# Fitting a nanobody to the helix and strands of PemK

The site on the growth inhibitor PemK from Sphingomonas posed a problem of mixed chemistry. Its helix and strands presented aliphatic groups and tryptophans, interspersed with polar side chains and bordered by an acidic loop. A nanobody had to cover the greasy parts while accommodating the polar ones.

Target: MTDFRPGALARVPFPYVDKNRLSHRPAVVVAVVPDGPEGPLLWVLMVTSAENPRWPGDIDVIDNHAAVGLPAPSLIRTAKIATVAARDAEWRGDIGPDLWAAVCERLGRHAQAWQSA

Starting nanobody: QVQLVESGGGLVQAGGSLRLSCAASGRPSNIIVAGWFRQAQGKEREFVATIGWTNGSTYYTNSVKGRFTISRDDATNTVYLQMNSLKPEDTAIYYCAALQLVKNPVSGIWVPILYWGQGTQVTVSS

Modelled complex:
């Protein structure tokens, strides 16, 4: 069983996906929630192609995508958090301290705007 | 310092309903996700439901889908778990949990901190 940590890059099942093909997507681990008989859970941010329309708070991973384990230019979609079982996730790398700091700053902006309104 | 306080537990007959509340003290900043977990006597704590603060998405364990609803009230900074069609198997201590992102002021490194409430007992009689 792979030990995940905040900032890890994983491939995770996408729960609202096409019916005939498994769709696994890259995702950034934000937290590992220790839990009972089904093993730990992950709270993750979904990653999508840089060719898709941007959402507020997306972080570009364009020039450095290969270095962090992404096969193509990508967007870390900080507004799209999901819950997945750690046993269903495959570790693929770590986004590194600079991208992790950017992720946390963007999450903080989302939370501040939401909670302080 | 985040403090989570659960309320709304109690004794209810099978088929009944309860609404749990979880209030976060001090109007904390950078809470990004909250959830409910439960622990029955003699078992490990298990996931029940989560709600994302950044996007409002919800996620449920299979045994509660269609019966439980997690929600939030931004005006009161409170998370709820509406529990309908309760079964004896739902008997457990229910814990609220929340994830805060905190920046270390010296290093500048962000860390996620997971907070737990003290729990509220739900007992479903047959």
């Amino acid at each position: 069983m792979t030990d995940f940590r905040p900032g890890a890059l994983a491939r995770v099942p996408f729960p609202y996906v096409d019916k005939n093909r498994l769709s696994h997507r890259p995702a950034v681990v934000v937290a590992v929630v220790p839990d009972g008989p089904e093993g730990p859970l992950l709270w993750v941010l979904m990653v999508t192609s840089a060719e898709n329309p941007r959402w507020p708070g997306d972080i570009d991973v364009i020039d450095n995508h290969a270095a962090v384990g992404l096969p193509a230019p990508s967007l870390i979609r900080t507004a799209k958090i999901a819950t997945v079982a750690a046993r269903d996730a495959e570790w693929r790398g770590d986004i590194g301290p600079d991208l992790w700091a950017a992720v946390c700053e963007r999450l903080g902006r989302h939370a501040q705007a939401w909670q302080s309104a | 310092q985040v403090q989570l306080v659960e309320s709304g537990g109690g004794l209810v007959q099978a088929g009944g309903s309860l609404r749990l509340s979880c209030a976060a003290s001090g109007r904390p900043s950078n809470i990004i996700v909250a959830g409910w977990f439960r622990q029955a006597q003699g078992k490990e704590r298990e996931f029940v439901a989560t709600i994302g603060w950044t996007n409002g998405s919800t996620y449920y364990t299979n045994s509660v889908k269609g019966r439980f609803t997690i929600s939030r009230d931004d005006a009161t900074n409170t998370v709820y778990l509406q529990m309908n069609s309760l079964k004896p198997e739902d008997t457990a201590i229910y814990y609220c949990a929340a994830l805060q992102l905190v920046k270390n002021p010296v290093s500048g490194i962000w860390v996620p901190i997971l907070y737990w409430g003290q729990g509220t007992q739900v007992t479903v009689s047959s």

Every structure and every effect on binding here was predicted by computer, not measured. Numbering runs sequentially along each chain rather than by an antibody scheme, and residues belong to the nanobody unless marked as the target's. Each mutant was compared with the reference, the best design up to that point.

## Y59→L and L114→G

Y59→L with L114→G ranked lower than the starting design. Y59 in CDR2 had rested on target T83, and L114 in CDR3 on target W43. The mutant could not be placed reliably on the target. Glycine left no side chain to cover the indole, a plausible cost, though the two mutations were not separated.

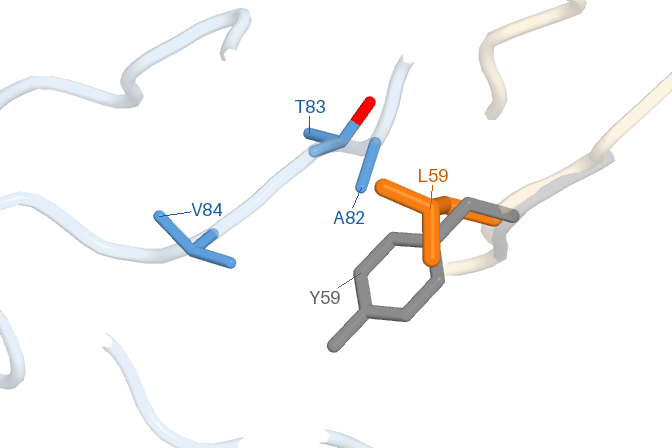
Y59→L near target A82, T83 and V84, overlaid on the earlier pose, with the old side chain gray, the new one orange and target residues blue. Only one of the repeated predictions is pictured each time, with dashes for its possible hydrogen bonds; the text goes by what most predictions agree on, which may be fewer bonds.

## S29→F and N30→R

With S29→F and N30→R in CDR1, the mutant ranked far higher and became the reference. S29 and N30 had only grazed the end of the target helix. R30 now lay against target A111, perhaps using its long aliphatic stem, while F29 found no lasting partner. The pose also shifted: I32 reached target A111 and F37 reached target L41, while N55 lost its hydrogen bond to the backbone of target A79. The gain may have reflected this reseating more than either side chain's own contacts.

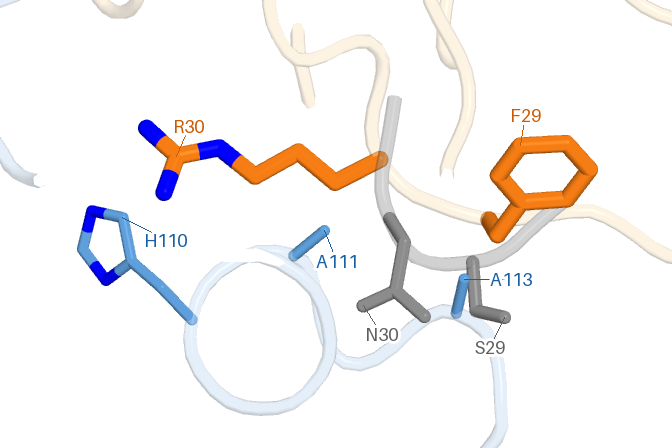
N30→R and S29→F near target H110, A111 and A113, with the old binder overlaid on the new pose.

## W53→Y and L101→A

The pair W53→Y and L101→A was predicted to be very harmful. W53 in CDR2 had packed against target A79, I81 and H110 and hydrogen-bonded to the backbone of target T78, whereas tyrosine merely brushed target W114. In CDR3, alanine gave up leucine's firm contact with target C104, L107 and G108. Shrinking two large side chains together probably left too much surface uncovered.

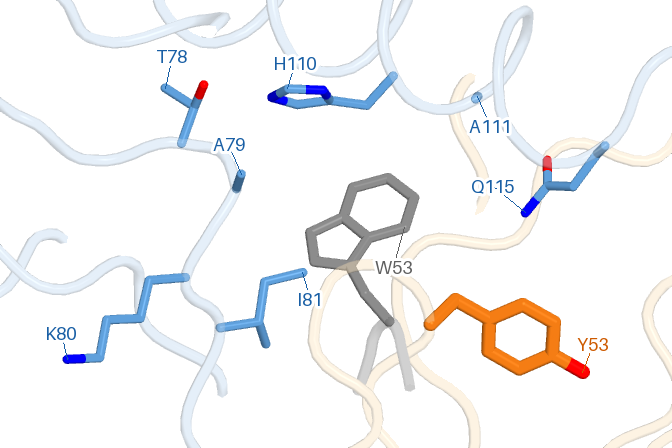
W53→Y among target T78, A79, I81 and H110.

## V33→I, G52→V, I109→K and P112→L

Together, V33→I, G52→V, I109→K and P112→L outperformed the reference in silico and were all carried forward. In CDR3, proline had contacted target W100 and C104, and leucine added target V30 and L107, bridging strand and helix. V52 gave CDR2 a contact with target I81 that glycine had lacked. I33 in CDR1 kept target W43 but lost I81, and K109 in CDR3 only skimmed target E105. As the pose shifted, framework F37 gained target P34 and W43. Fuller hydrophobic coverage was a likely explanation, though no mutation could take sole credit.

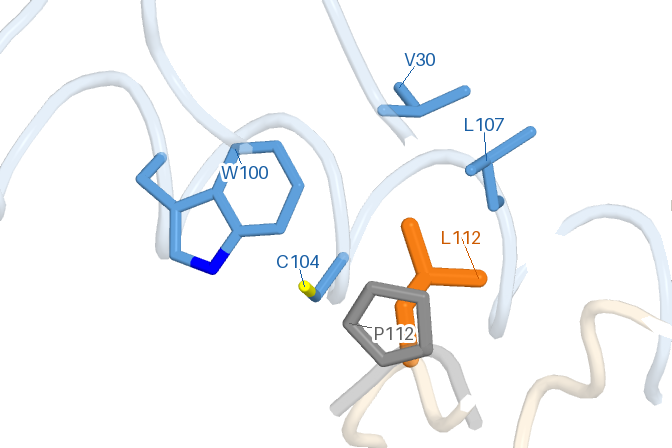
P112→L beside target V30, W100, C104 and L107.

## Y59→P and L101→Y

Combining Y59→P with L101→Y was expected to hurt. Proline kept little of the contact with target T83. Y101 still met target C104 and G108 but lost L107, and L112 slipped off target V30. A rigid ring may have fitted the helix poorly, or proline may have strained the backbone near CDR2.

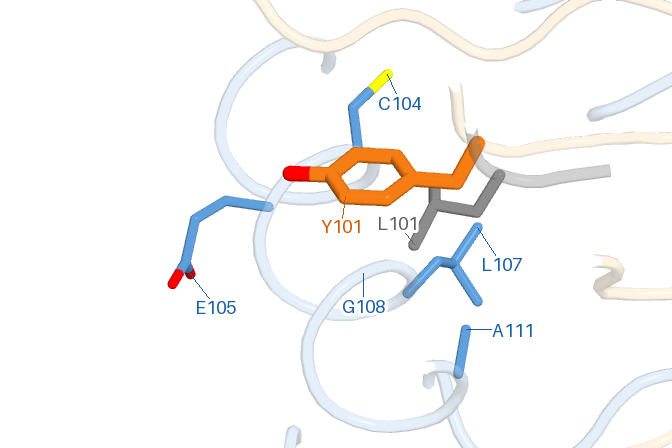
L101→Y beside target C104, L107 and G108.

## R30→S, I33→P, L101→A and L112→V

R30→S, I33→P, L101→A and L112→V scored level with the reference and were not kept. Along the target helix, S30 retained only A111, A101 only L107, and V112 only C104. Meanwhile P33 touched both target W43 and I81, I32 gained target L107, and T50 gained target W43. These additions may have offset the trimming.

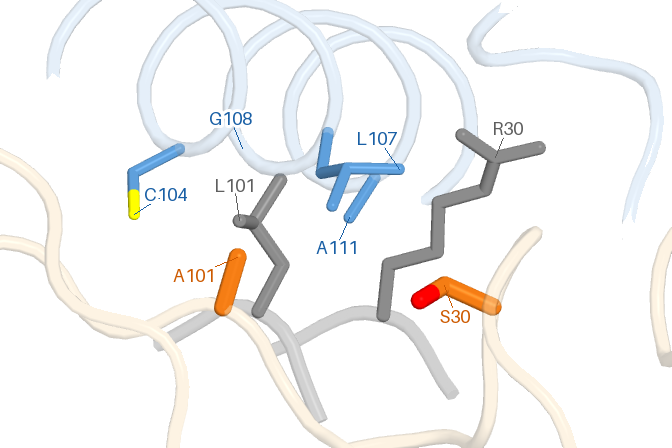
R30→S and L101→A near target C104, L107, G108 and A111, with the old binder overlaid on the new pose.

## P28→T and I33→L

The mutant carrying P28→T and I33→L in CDR1 scored far below the reference. Neither residue at position 28 engaged the target steadily. L33 kept target W43 and added I81, while L101 lost target G108. The contacts did not explain so large a drop, although altered CDR1 geometry was a possibility.

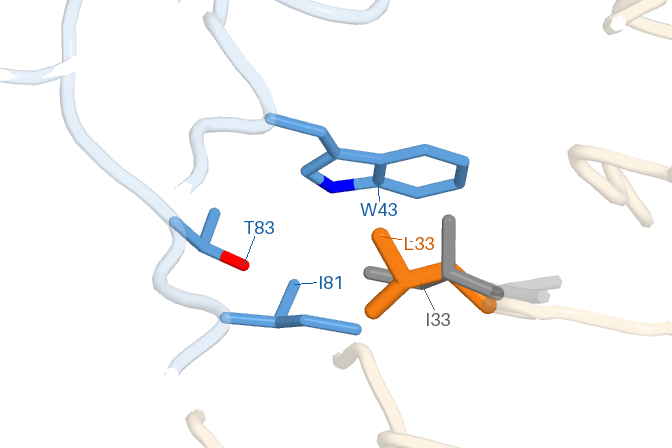
I33→L beside target W43, I81 and T83.

## R30→Y and Y59→T

R30→Y plus Y59→T was predicted to be harmless but no improvement, so the reference stayed. Arginine had contacted target A111 and W114, and tyrosine lay across target A111, Q112 and Q115 instead. T59 no longer reached target T83. Neither the positive charge at 30 nor the ring at 59 appeared essential.

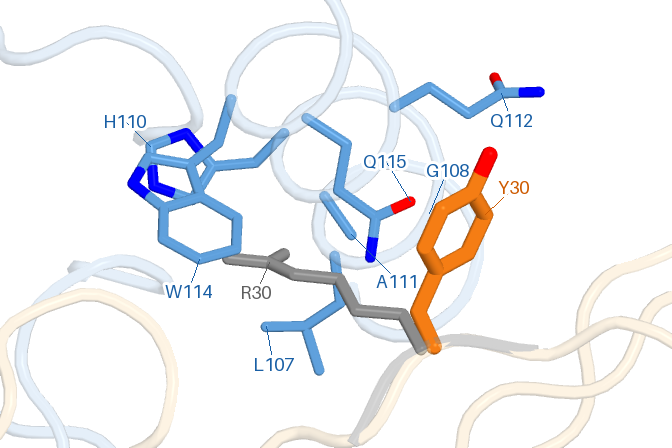
R30→Y near target A111, Q112, W114 and Q115.

## G26→L and Y59→G

G26→L with Y59→G left the ranking essentially unchanged, and neither was retained. Position 26 in CDR1 had no stable target contact before or after. Glycine abolished the packing of Y59 on target T83, again suggesting that this contact contributed little.

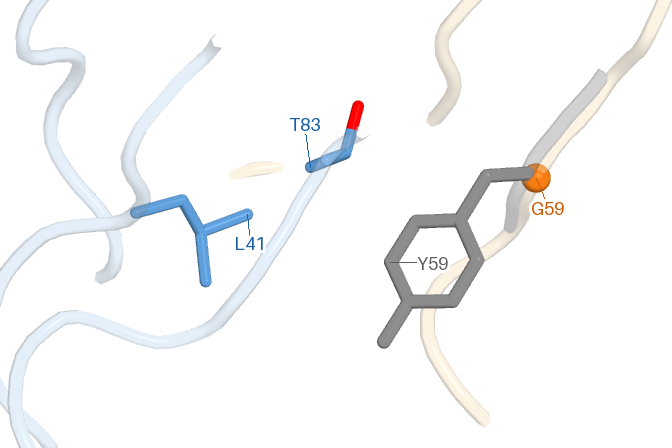
Y59→G near target L41 and T83.

## T54→G and L101→A

Introducing T54→G and L101→A was predicted to be helpful, and this mutant became the reference. Both mutations reduced direct contact: position 54 in CDR2 largely withdrew from target W114, and position 101 from target C104, L107 and G108. In exchange, R30 and I31 formed backbone hydrogen bonds to target Q115, and I32 settled on target L107. Less bulk may have let CDR1 seat more closely. Because L101→A had also appeared in a much lower and an equally ranked mutant, its value seemed to depend on its companions.

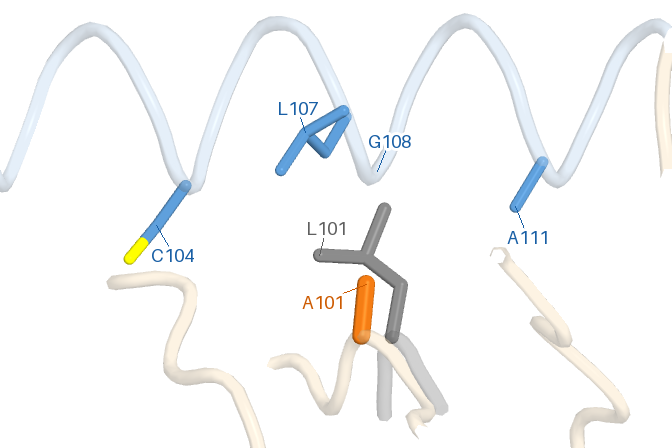
L101→A beside target C104, L107, G108 and A111.

## P28→S, V52→D, L99→P and I113→Q

The set P28→S, V52→D, L99→P and I113→Q underperformed in silico. L99 in CDR3 had spanned target V30, A31 and W43, but proline kept only W43. D52 put a carboxylate against nonpolar target I81, probably at a desolvation cost. S28 gained target Q115, yet both CDR1 hydrogen bonds to that residue disappeared. Position 113 in CDR3 stayed clear of the target.

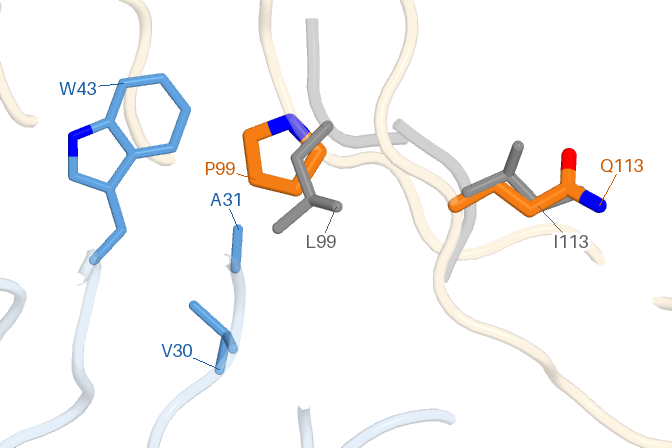
L99→P and I113→Q, shown with target V30, A31 and W43.

## G54→I and L99→W

G54→I and L99→W ranked far lower, with no dependable binding mode predicted. G54 had sat at the edge of target W114, and L99 against target V30, A31 and W43. Both replacements added considerable volume, so crowding was plausible, but there were no reliable new contacts to check.

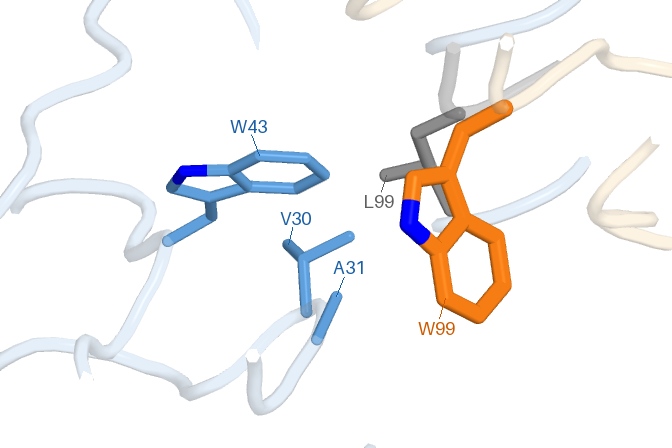
L99→W near target V30, A31 and W43.

## T50→F and L99→Y

Pairing T50→F with L99→Y was expected to hurt badly, and the predicted complex was again uncertain. T50 in CDR2 had lightly touched target W43 and T83, and L99 had also bordered target W43. Two new rings around that indole may have exceeded the available room.

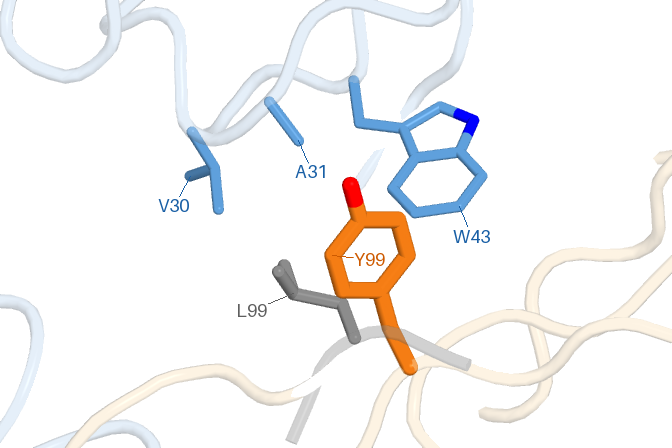
L99→Y near target V30, A31 and W43.

## R30→Y and A34→S

R30→Y and A34→S performed on a par with the reference in silico and were set aside. Tyrosine preserved the packing on target A111 and Q112, though not the backbone hydrogen bond to target Q115. Serine at CDR1 position 34 grazed target W43 just as alanine had. Position 30 again looked chemically tolerant.

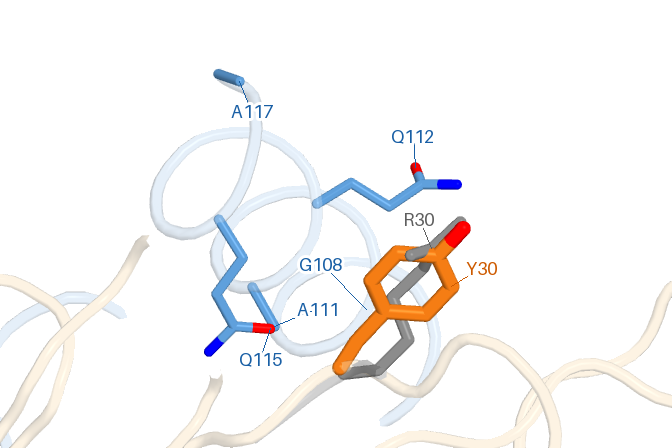
R30→Y beside target A111, Q112 and Q115.

## I33→Y and Y59→S

With I33→Y and Y59→S, the design scored far below the reference. Tyrosine extended beyond target W43 to L45, I81 and L107 and hydrogen-bonded to the backbone of target T78. However, the pose moved, F37 and R45 lost target P34, and I31 lost its bond to target Q115. S59 let go of target T83, a loss tolerated earlier. Suspicion therefore fell on Y33, which may have made its contacts by displacing the rest of the interface.

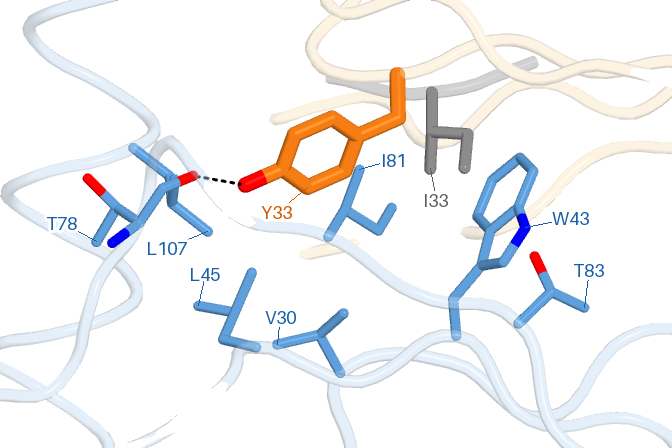
I33→Y among target W43, L45, T78, I81 and L107.

## I32→L, G54→K, L99→F and L114→I

The combination of I32→L, G54→K, L99→F and L114→I was predicted to be harmful. Locally, little looked amiss. L32 added target A111 and W114 to L107, K54 reached target W114, F99 kept leucine's three partners, and I114 stayed on target W43. Elsewhere, W53 lost target W114, F37 lost target W43, and R30 lost its bond to target Q115. The added bulk may have pushed these neighbors aside.

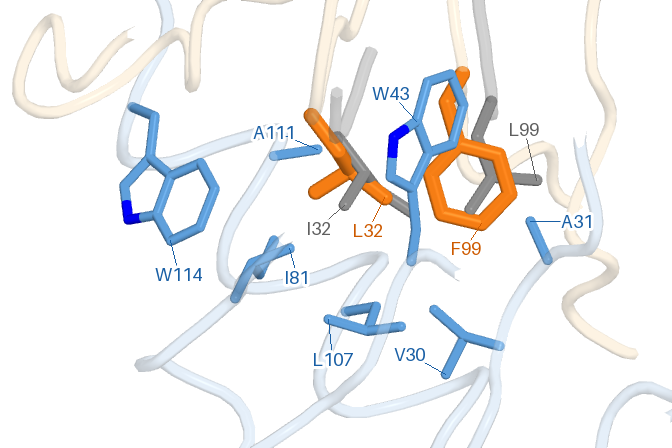
I32→L and L99→F near target V30, A31, W43, L107, A111 and W114.

## R30→Q, I31→H, I32→Y and T50→G

R30→Q, I31→H, I32→Y and T50→G underperformed severely in silico. Q30 touched only target Q115, H31 and G50 had no consistent partners, and both CDR1 hydrogen bonds to target Q115 were gone. Y32 kept target L107 while reaching target I81, H110 and the T78 backbone. Those gains apparently could not repay the loosened hold on the end of the helix.

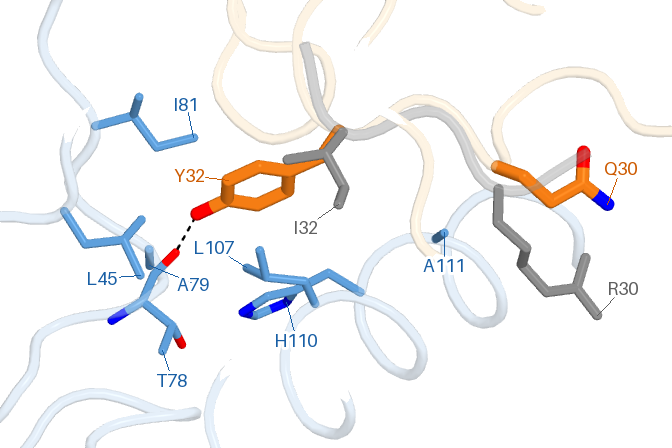
I32→Y and R30→Q, shown with target T78, I81, L107, H110 and A111.

## I32→A and L112→R

Finally placed side by side in one mutant, I32→A and L112→R ranked far lower and gave no trustworthy pose. Both original residues had covered target L107, and L112 had also met target V30, W100 and C104. Alanine removed nonpolar surface, while arginine brought a charge to a greasy patch, and either could have contributed.

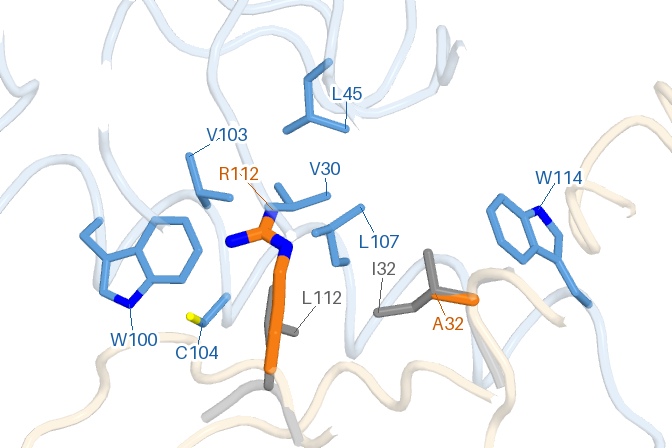
L112→R and I32→A near target V30, W100, C104 and L107, overlaid on the earlier pose.

## What the predictions favored

The best design overall was the T54→G, L101→A mutant, which also carried S29→F, N30→R, V33→I, G52→V, I109→K and P112→L. It ranked far higher than the start and had a confidently predicted interface.

Final nanobody: QVQLVESGGGLVQAGGSLRLSCAASGRPFRIIIAGWFRQAQGKEREFVATIVWGNGSTYYTNSVKGRFTISRDDATNTVYLQMNSLKPEDTAIYYCAALQAVKNPVSGKWVLILYWGQGTQVTVSS

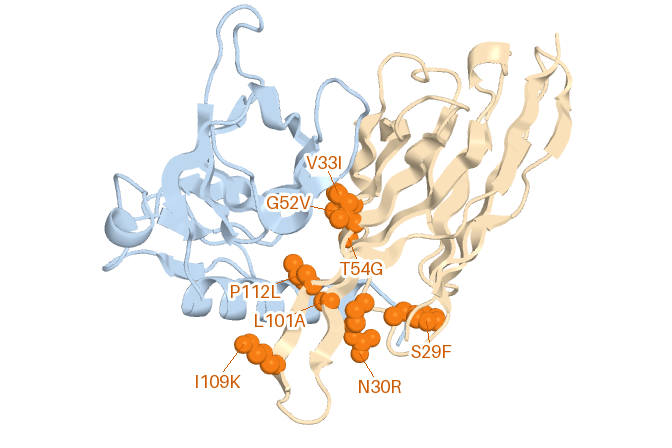
The final complex, with the target pale blue, the binder pale orange and side chains differing from the start as orange spheres.

The predictions favored medium-sized aliphatic side chains over the target's hydrophobic core: I33, L99 and L114 around target W43, V52 on target I81, and I32 and L112 on target L107. The large rings of W53 and W110 lay along the target helix and its end, where R30 and I31 made backbone hydrogen bonds to target Q115. Framework F37, R45 and F47, never mutated, held the target segment from V33 to G36.

Small residues at 54 and 101 were favored as a pair, while positions 30 and 59 accepted several chemistries. Since mutations always came in groups, the warnings remained inferences. The predictions argued against aromatics at 32, 33, 50 or 99, charges at 52 or 112, and extra bulk that won local contacts while dislodging CDR1 or the framework.